Redesigning an antibody Fv against a DUF2188 domain-containing protein

The target is a DUF2188 domain-containing protein from Sphingobacteriaceae.

Target sequence: MKIYRYDDDHGKWTVNNFPFNESNLNPNVQEKAVEIANKLYEEGEPEGDLLYDKAVAKAKEWFLEMEG

Starting heavy (HC) and light (LC) variable domains, each numbered sequentially: VH: QVQLQESGPGLVAPSQSLSITCTVSGFSLTDYAVNWVRQPPGKGLEWLGMIGRRGTTQYNSALKSRLSISKDNSKSQVFLKMNSLHTDDTARYYCARLTTNETAYWGQGTTLTVSS VL: DIVLTQSPASLSASVGETVTITCRASGNVGNFLAWYQQKQGKSPQLLVYYASNLADGVPSRFSGSGSGTQYSLKINSLQPDDFGSYYCQHYFDYPFTFGGGTKLEIK

Here is the predicted structure of the unmutated complex.
Amino acid sequence: MKIYRYDDDHGKWTVNNFPFNESNLNPNVQEKAVEIANKLYEEGEPEGDLLYDKAVAKAKEWFLEMEG
Amino acid sequence: QVQLQESGPGLVAPSQSLSITCTVSGFSLTDYAVNWVRQPPGKGLEWLGMIGRRGTTQYNSALKSRLSISKDNSKSQVFLKMNSLHTDDTARYYCARLTTNETAYWGQGTTLTVSS
Amino acid sequence: DIVLTQSPASLSASVGETVTITCRASGNVGNFLAWYQQKQGKSPQLLVYYASNLADGVPSRFSGSGSGTQYSLKINSLQPDDFGSYYCQHYFDYPFTFGGGTKLEIK
């Protein structure tokens, strides 16, 4: 439930410990990717390079849609 | 060793509700998502929805108003409910661990016939 | 929702031939695309994941390729056991969707 704060506090990763495979990412993309990765993991996606790469891909897509 | 097995009513009248149970073994529902997929006779595969390790659900957009997926982790069971059945809902219903990496596991499926 | 369009819907080919099945996505799926084989009366079986990676135990005569919105499954040197239906499926974003399928008949 979003009203309680623990779902944000209980993510598997933070920006500091997430295993990014890609360098030179915008910090805002990094933060969004970590958020997406934690949600993918909660939904049952196994930890690994595919999850990490999907999270980054989706974060990039999210910012492209926002900035037009 | 990973197995999924569906159990359902077989035959249901139109306008009634469907309830199918997926019993899993060889893995924990707290570690993996389970997906539901159906296939009408002679037709293709249609993704229905999923339930994640912590209970988050996602649904096929066209069917979302009629679907409900839930689970009981301690019994290793996932439940699919579908309301307001129509003859077009006649299909084989599968539960599956769909791929997000190198493996996928499917149940054998259970046939639902919606008929008067 | 991302729609996957497979072509052809059906095809016939002889043992030993090479066939290619295509899957076009209505939006970018980022290589998060799988191919399944389904034989008559059986559950689907994973062939390819992440566009080009073979699932465990799948013969090397199967290969997947593509990126973005265009993907292909190639079957070299067709065998009698390859008869059946083939489906692409994306797992990039919810809802997941399957392509309409390709029925492969062996002459």

All structures and binding outcomes here are computed predictions, not measurements.

The first round combines HC D31E, HC R53K and LC Y94D. HC R53, in CDR-H2, hydrogen bonds to the backbone of target Y41, G44 and E45. HC D31 grazes target G44, and LC Y94 rests on target E43. The starting sequence is predicted to be much the better binder, and the variant has no reliable pose. Lysine probably cannot reproduce arginine's spread of hydrogen bonds, and LC D94 would bring acid against acid.

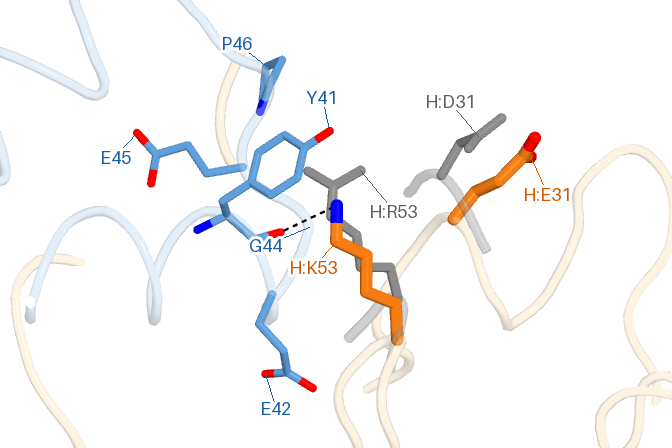
HC R53K and D31E near target Y41, E42 and G44 to P46, with old side chains gray, new ones orange and target residues blue. These views use one predicted model apiece and draw its polar contacts as dashes; the text goes by what most predictions agree on, which may be fewer bonds.

Next come HC M50N and N101I. The methionine lies against target E43, while the asparagine, in CDR-H3, brushes target P46 and L50. Binding is expected to weaken, and no dependable pose emerges. Losing methionine's reach may matter, but the two effects cannot be separated.

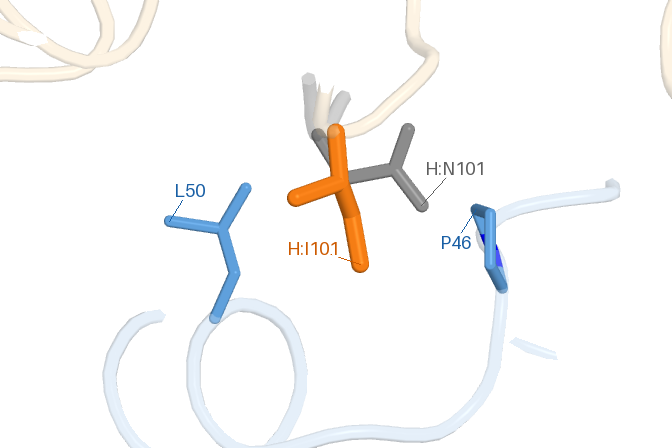
HC N101I beside target P46 and L50.

HC R53Q and R54K replace both the backbone-binding arginine and its neighbour, which leans on target E42. The pair is predicted to be strongly destabilizing for binding. With no trustworthy pose, I can only infer that this acidic patch is poorly served when both guanidinium groups go.

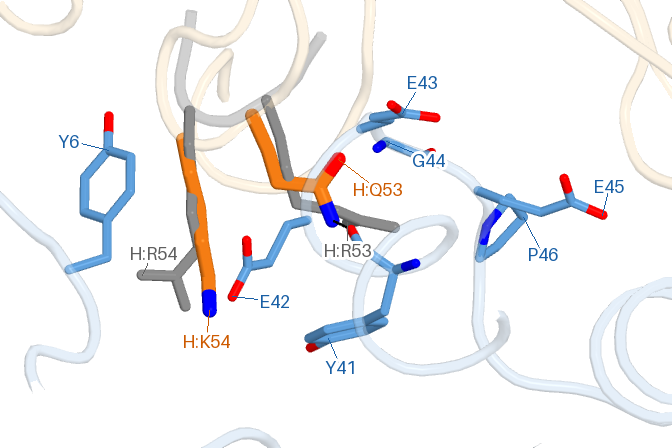
HC R53Q and R54K with target Y6 and Y41 to P46.

HC A33I enlarges a residue that just reaches target E43 and G44, and LC F32L removes a ring lying on target K54. Predicted affinity is far lower, and the placement is uncertain. Isoleucine may crowd the target, or leucine may support the lysine's aliphatic stem less well.

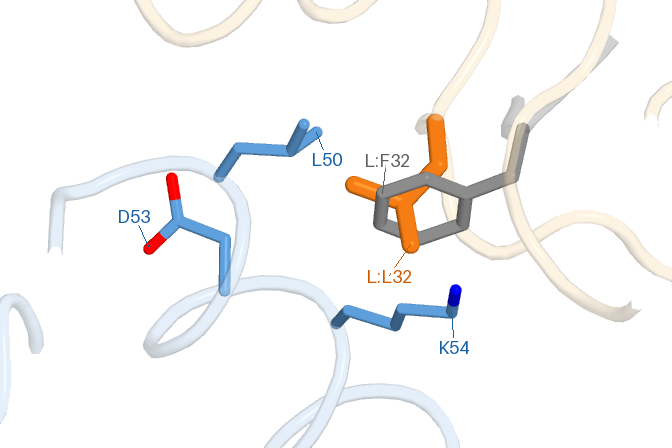
LC F32L with target L50, D53 and K54.

HC R53E reverses the charge of the backbone-binding arginine, and LC Y50L replaces a CDR-L2 ring that contacts target L50. This variant is predicted to outperform the starting sequence, and it becomes the parent sequence. The pose shifts: HC E53 lies on target P46 and hydrogen bonds to the backbone of E47, while HC R54 leaves target E42 and takes over the backbone bonds to Y41 and E45. LC L50 makes no steady contact, and LC Y49 also releases target L50. The handover between arginines may explain why HC R53 is dispensable here, though neither substitution is tested alone.

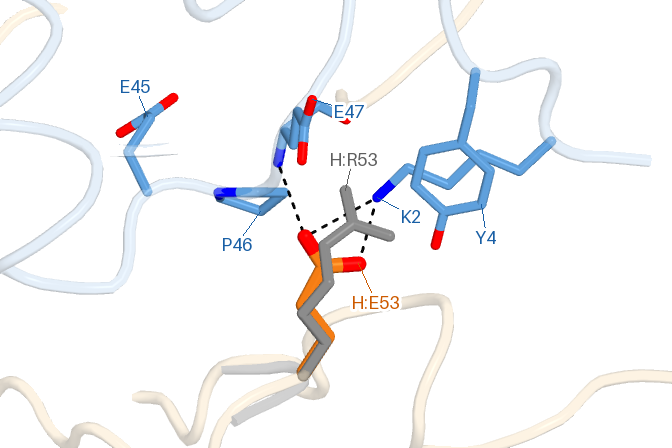
HC R53E with target K2, Y4 and E45 to E47, the old binder laid onto the new pose.

The next round makes HC Y32N, at a position with no steady contact, and LC F92Y, in CDR-L3. The phenylalanine lies on target K54 and K58, and its backbone hydrogen bonds to K58. Binding is expected to strengthen, so both substitutions carry forward. LC Y92 keeps the K58 interactions, HC N32 stays off the target, and HC R54 loses its bond to target E45. The contacts do not explain the gain.

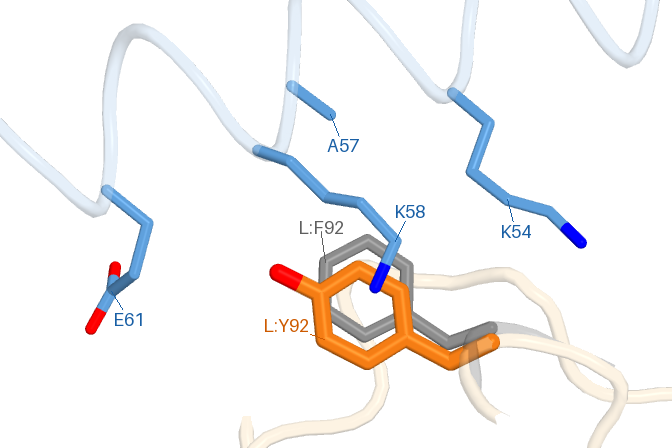
LC F92Y with target K54, A57, K58 and E61.

HC R54Y, HC T56A and LC Y91R follow. HC R54 touches target Y41 and binds its backbone, HC T56 covers target E43 and G44, and LC Y91 contacts target L50 while its backbone binds K54. The modelled effect on binding is destabilizing. HC Y54 keeps the packing without the hydrogen bond, HC A56 reaches only E43, and LC R91 lets go of L50. These losses seem to outweigh gains elsewhere, including a bond from HC E53 to target Y41.

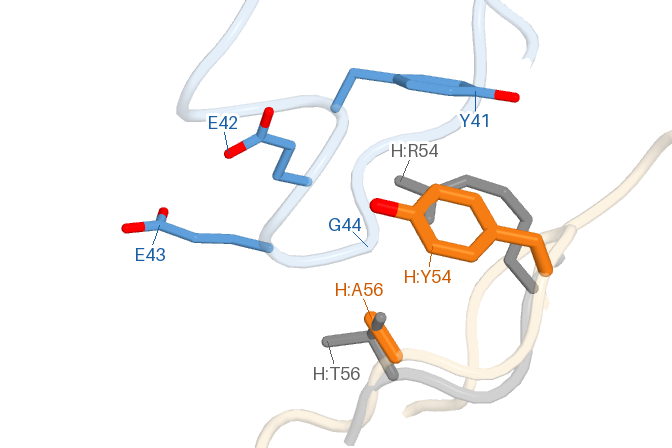
HC R54Y and T56A with target Y41 to G44.

LC F32Y and Y91L alter two rings that share target L50, with LC F32 also spanning target K54 and A57. Predicted affinity falls far below that of the parent sequence, and no clear pose forms. The added hydroxyl may fit poorly on this largely aliphatic surface, or leucine may leave a gap.

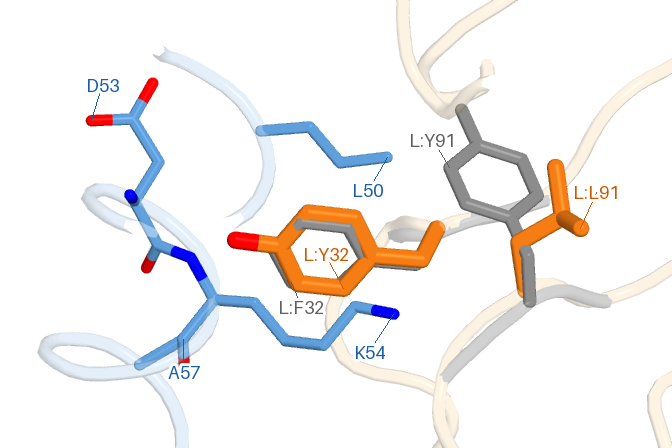
LC F32Y and Y91L with target L50, D53, K54 and A57, the variant laid onto the earlier pose.

LC N28L removes a side chain that hydrogen bonds to target E61, and LC Y92R replaces the ring on target K58. The parent sequence is predicted to bind much better, and the variant cannot be placed reliably. Leucine cannot supply that hydrogen bond, and arginine would probably be repelled by the nearby lysines.

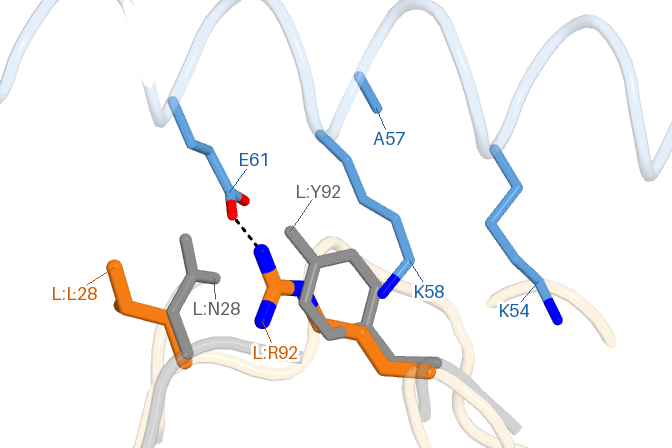
LC Y92R and N28L with target K54, A57, K58 and E61.

HC E53R and LC Y92F restore the original residues facing target P46 and E47 and target K58, respectively, while LC D93G removes an aspartate salt-bridged to K58. Binding is expected to weaken sharply, with no settled pose. The lost salt bridge is a plausible cause, but the reversions could contribute too.

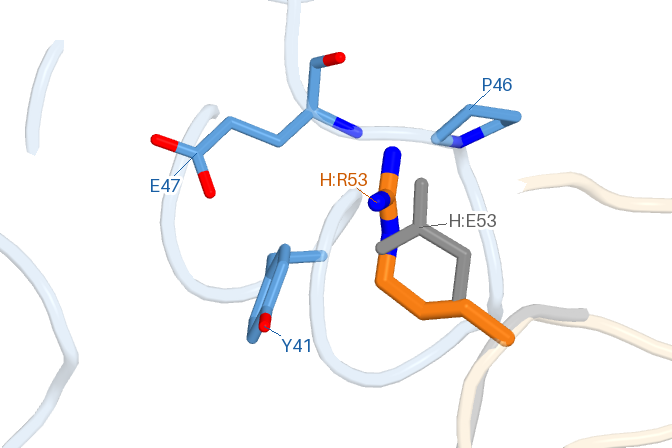
HC E53R with target Y41, P46 and E47, the variant laid onto the earlier pose.

Next are HC G52S, HC T56V and LC Y94F. The glycine skims target G44, the threonine covers target E43 and G44, and the tyrosine now hydrogen bonds to target E45. The set is predicted to stabilize binding and gives the new parent sequence. HC S52 packs against G44, HC V56 keeps threonine's contacts, and LC F94 rests on E45. HC R54 regains its bond to the E45 backbone, and the LC Y92 backbone adds one to target K54. A closer fit around the target loop may more than repay the lost tyrosine bond.

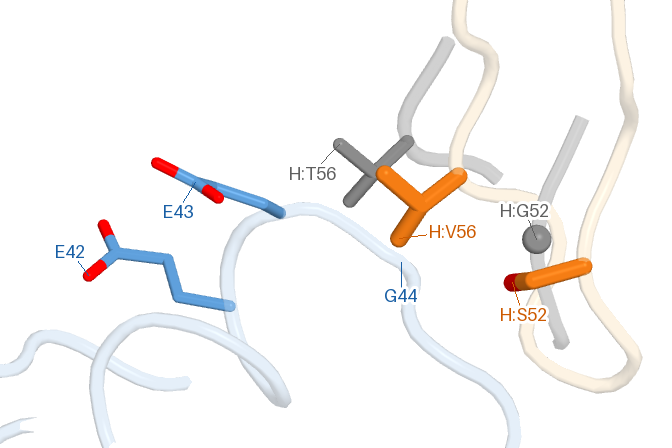
HC T56V and G52S with target E42, E43 and G44.

HC Q58D changes a glutamine that binds the backbone of target E43, and LC Y92L changes the ring on target K58. Predicted affinity is much lower, without a credible pose. Aspartate is shorter, cannot donate a hydrogen bond and would face an acidic patch, while leucine lacks a flat face for the lysine.

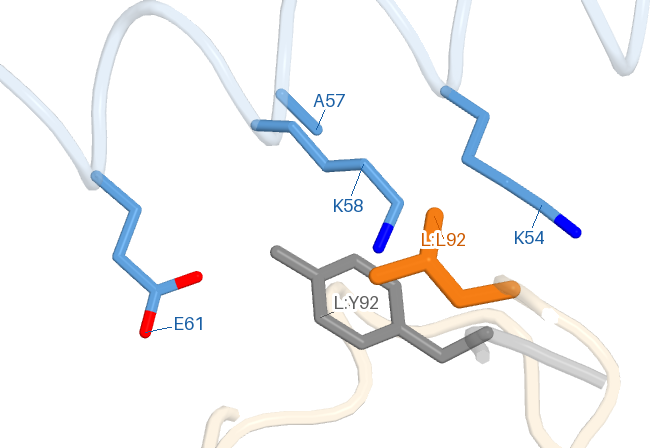
LC Y92L with target K54, A57, K58 and E61, the variant laid onto the earlier pose.

HC S52N, HC R54F and LC Y92Q replace the serine on target G44, the arginine binding the backbone of target Y41 and E45, and the tyrosine on target K58. The parent sequence is predicted to be far the stronger binder. HC N52 gains a bond to the G44 backbone, but HC F54 only packs against target R5 and Y41, and LC Q92 loses K58 while keeping the backbone bond to K54. The new contacts apparently cannot compensate.

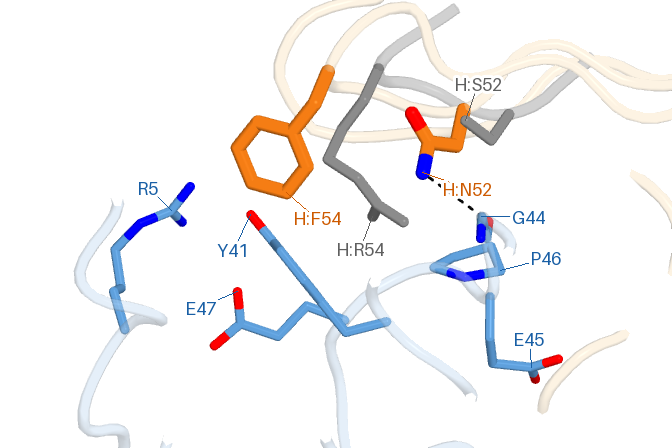
HC R54F and S52N with target R5, Y41 and G44 to E47.

LC F32H and F94Y make two rings more polar, the first lying across target L50, K54 and A57 and the second on target E45. I expect much weaker binding from the modelling. LC H32 no longer reaches A57, LC Y94 only grazes the loop, and HC E53 loses its bond to target E47. Although tyrosine served at LC 94 earlier, this pair seems to loosen both sides of the interface.

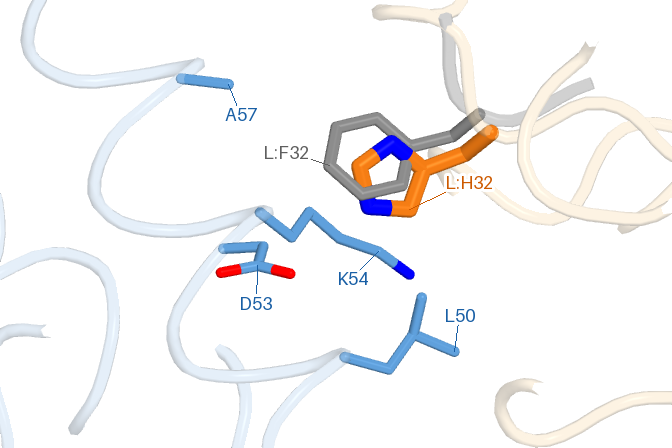
LC F32H with target L50, D53, K54 and A57.

HC S52T, HC R54T and LC F94T place threonines around the target loop, where the old residues contact G44, Y41 and E45, and E45, respectively. The predicted effect on binding is strongly destabilizing. HC T52 keeps G44, but HC T54 hardly reaches the target and LC T94 has no steady contact. HC Q58 and T100 also disengage from target E43 and L50. Threonine is probably too short at HC 54 and LC 94.

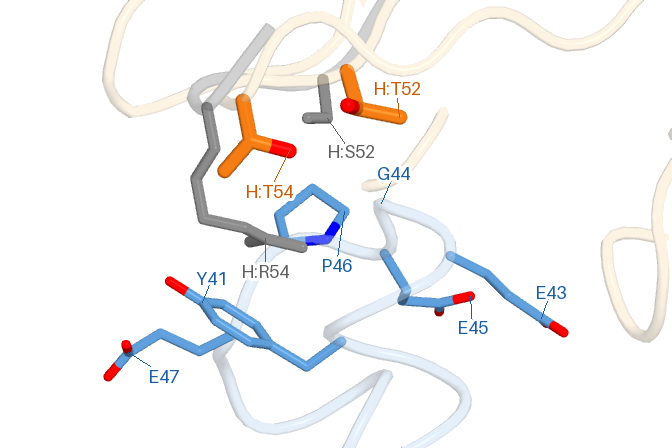
HC R54T and S52T with target Y41 and E43 to E47.

The best design comes from round eleven and is predicted to bind far better than the start, with a confidently modelled interface. It carries HC Y32N, G52S, R53E and T56V, with LC Y50L, F92Y and Y94F.

Final sequence: VH: QVQLQESGPGLVAPSQSLSITCTVSGFSLTDNAVNWVRQPPGKGLEWLGMISERGVTQYNSALKSRLSISKDNSKSQVFLKMNSLHTDDTARYYCARLTTNETAYWGQGTTLTVSS VL: DIVLTQSPASLSASVGETVTITCRASGNVGNFLAWYQQKQGKSPQLLVYLASNLADGVPSRFSGSGSGTQYSLKINSLQPDDFGSYYCQHYYDFPFTFGGGTKLEIK

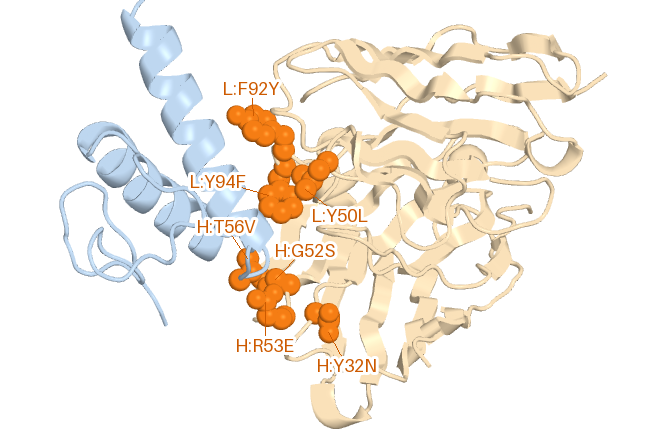
The final complex, with the target pale blue, the binder pale orange and side chains that differ from the start as orange spheres.

The predictions favor a binder that grips two patches, although every substitution was tested in company, so individual preferences remain inferences. Along target Y41 to E47, they favor hydrogen bonds to the backbone, from arginine at HC 54, glutamine at HC 58 and, in the shifted pose, glutamate at HC 53. Methionine at HC 50 and compact serine and valine at HC 52 and 56 fit around target G44, and phenylalanine at LC 94 covers target E45.

Along the helix from target L50 to E61, they favor aromatic rings at LC 32, 91 and 92 against L50 and the lysines, aspartate at LC 93 for K58, and asparagine at LC 28 for E61. They disfavor variants that replace HC R54, trade those rings for aliphatic or charged residues, make LC F32 more polar, or put aspartate beside target E43.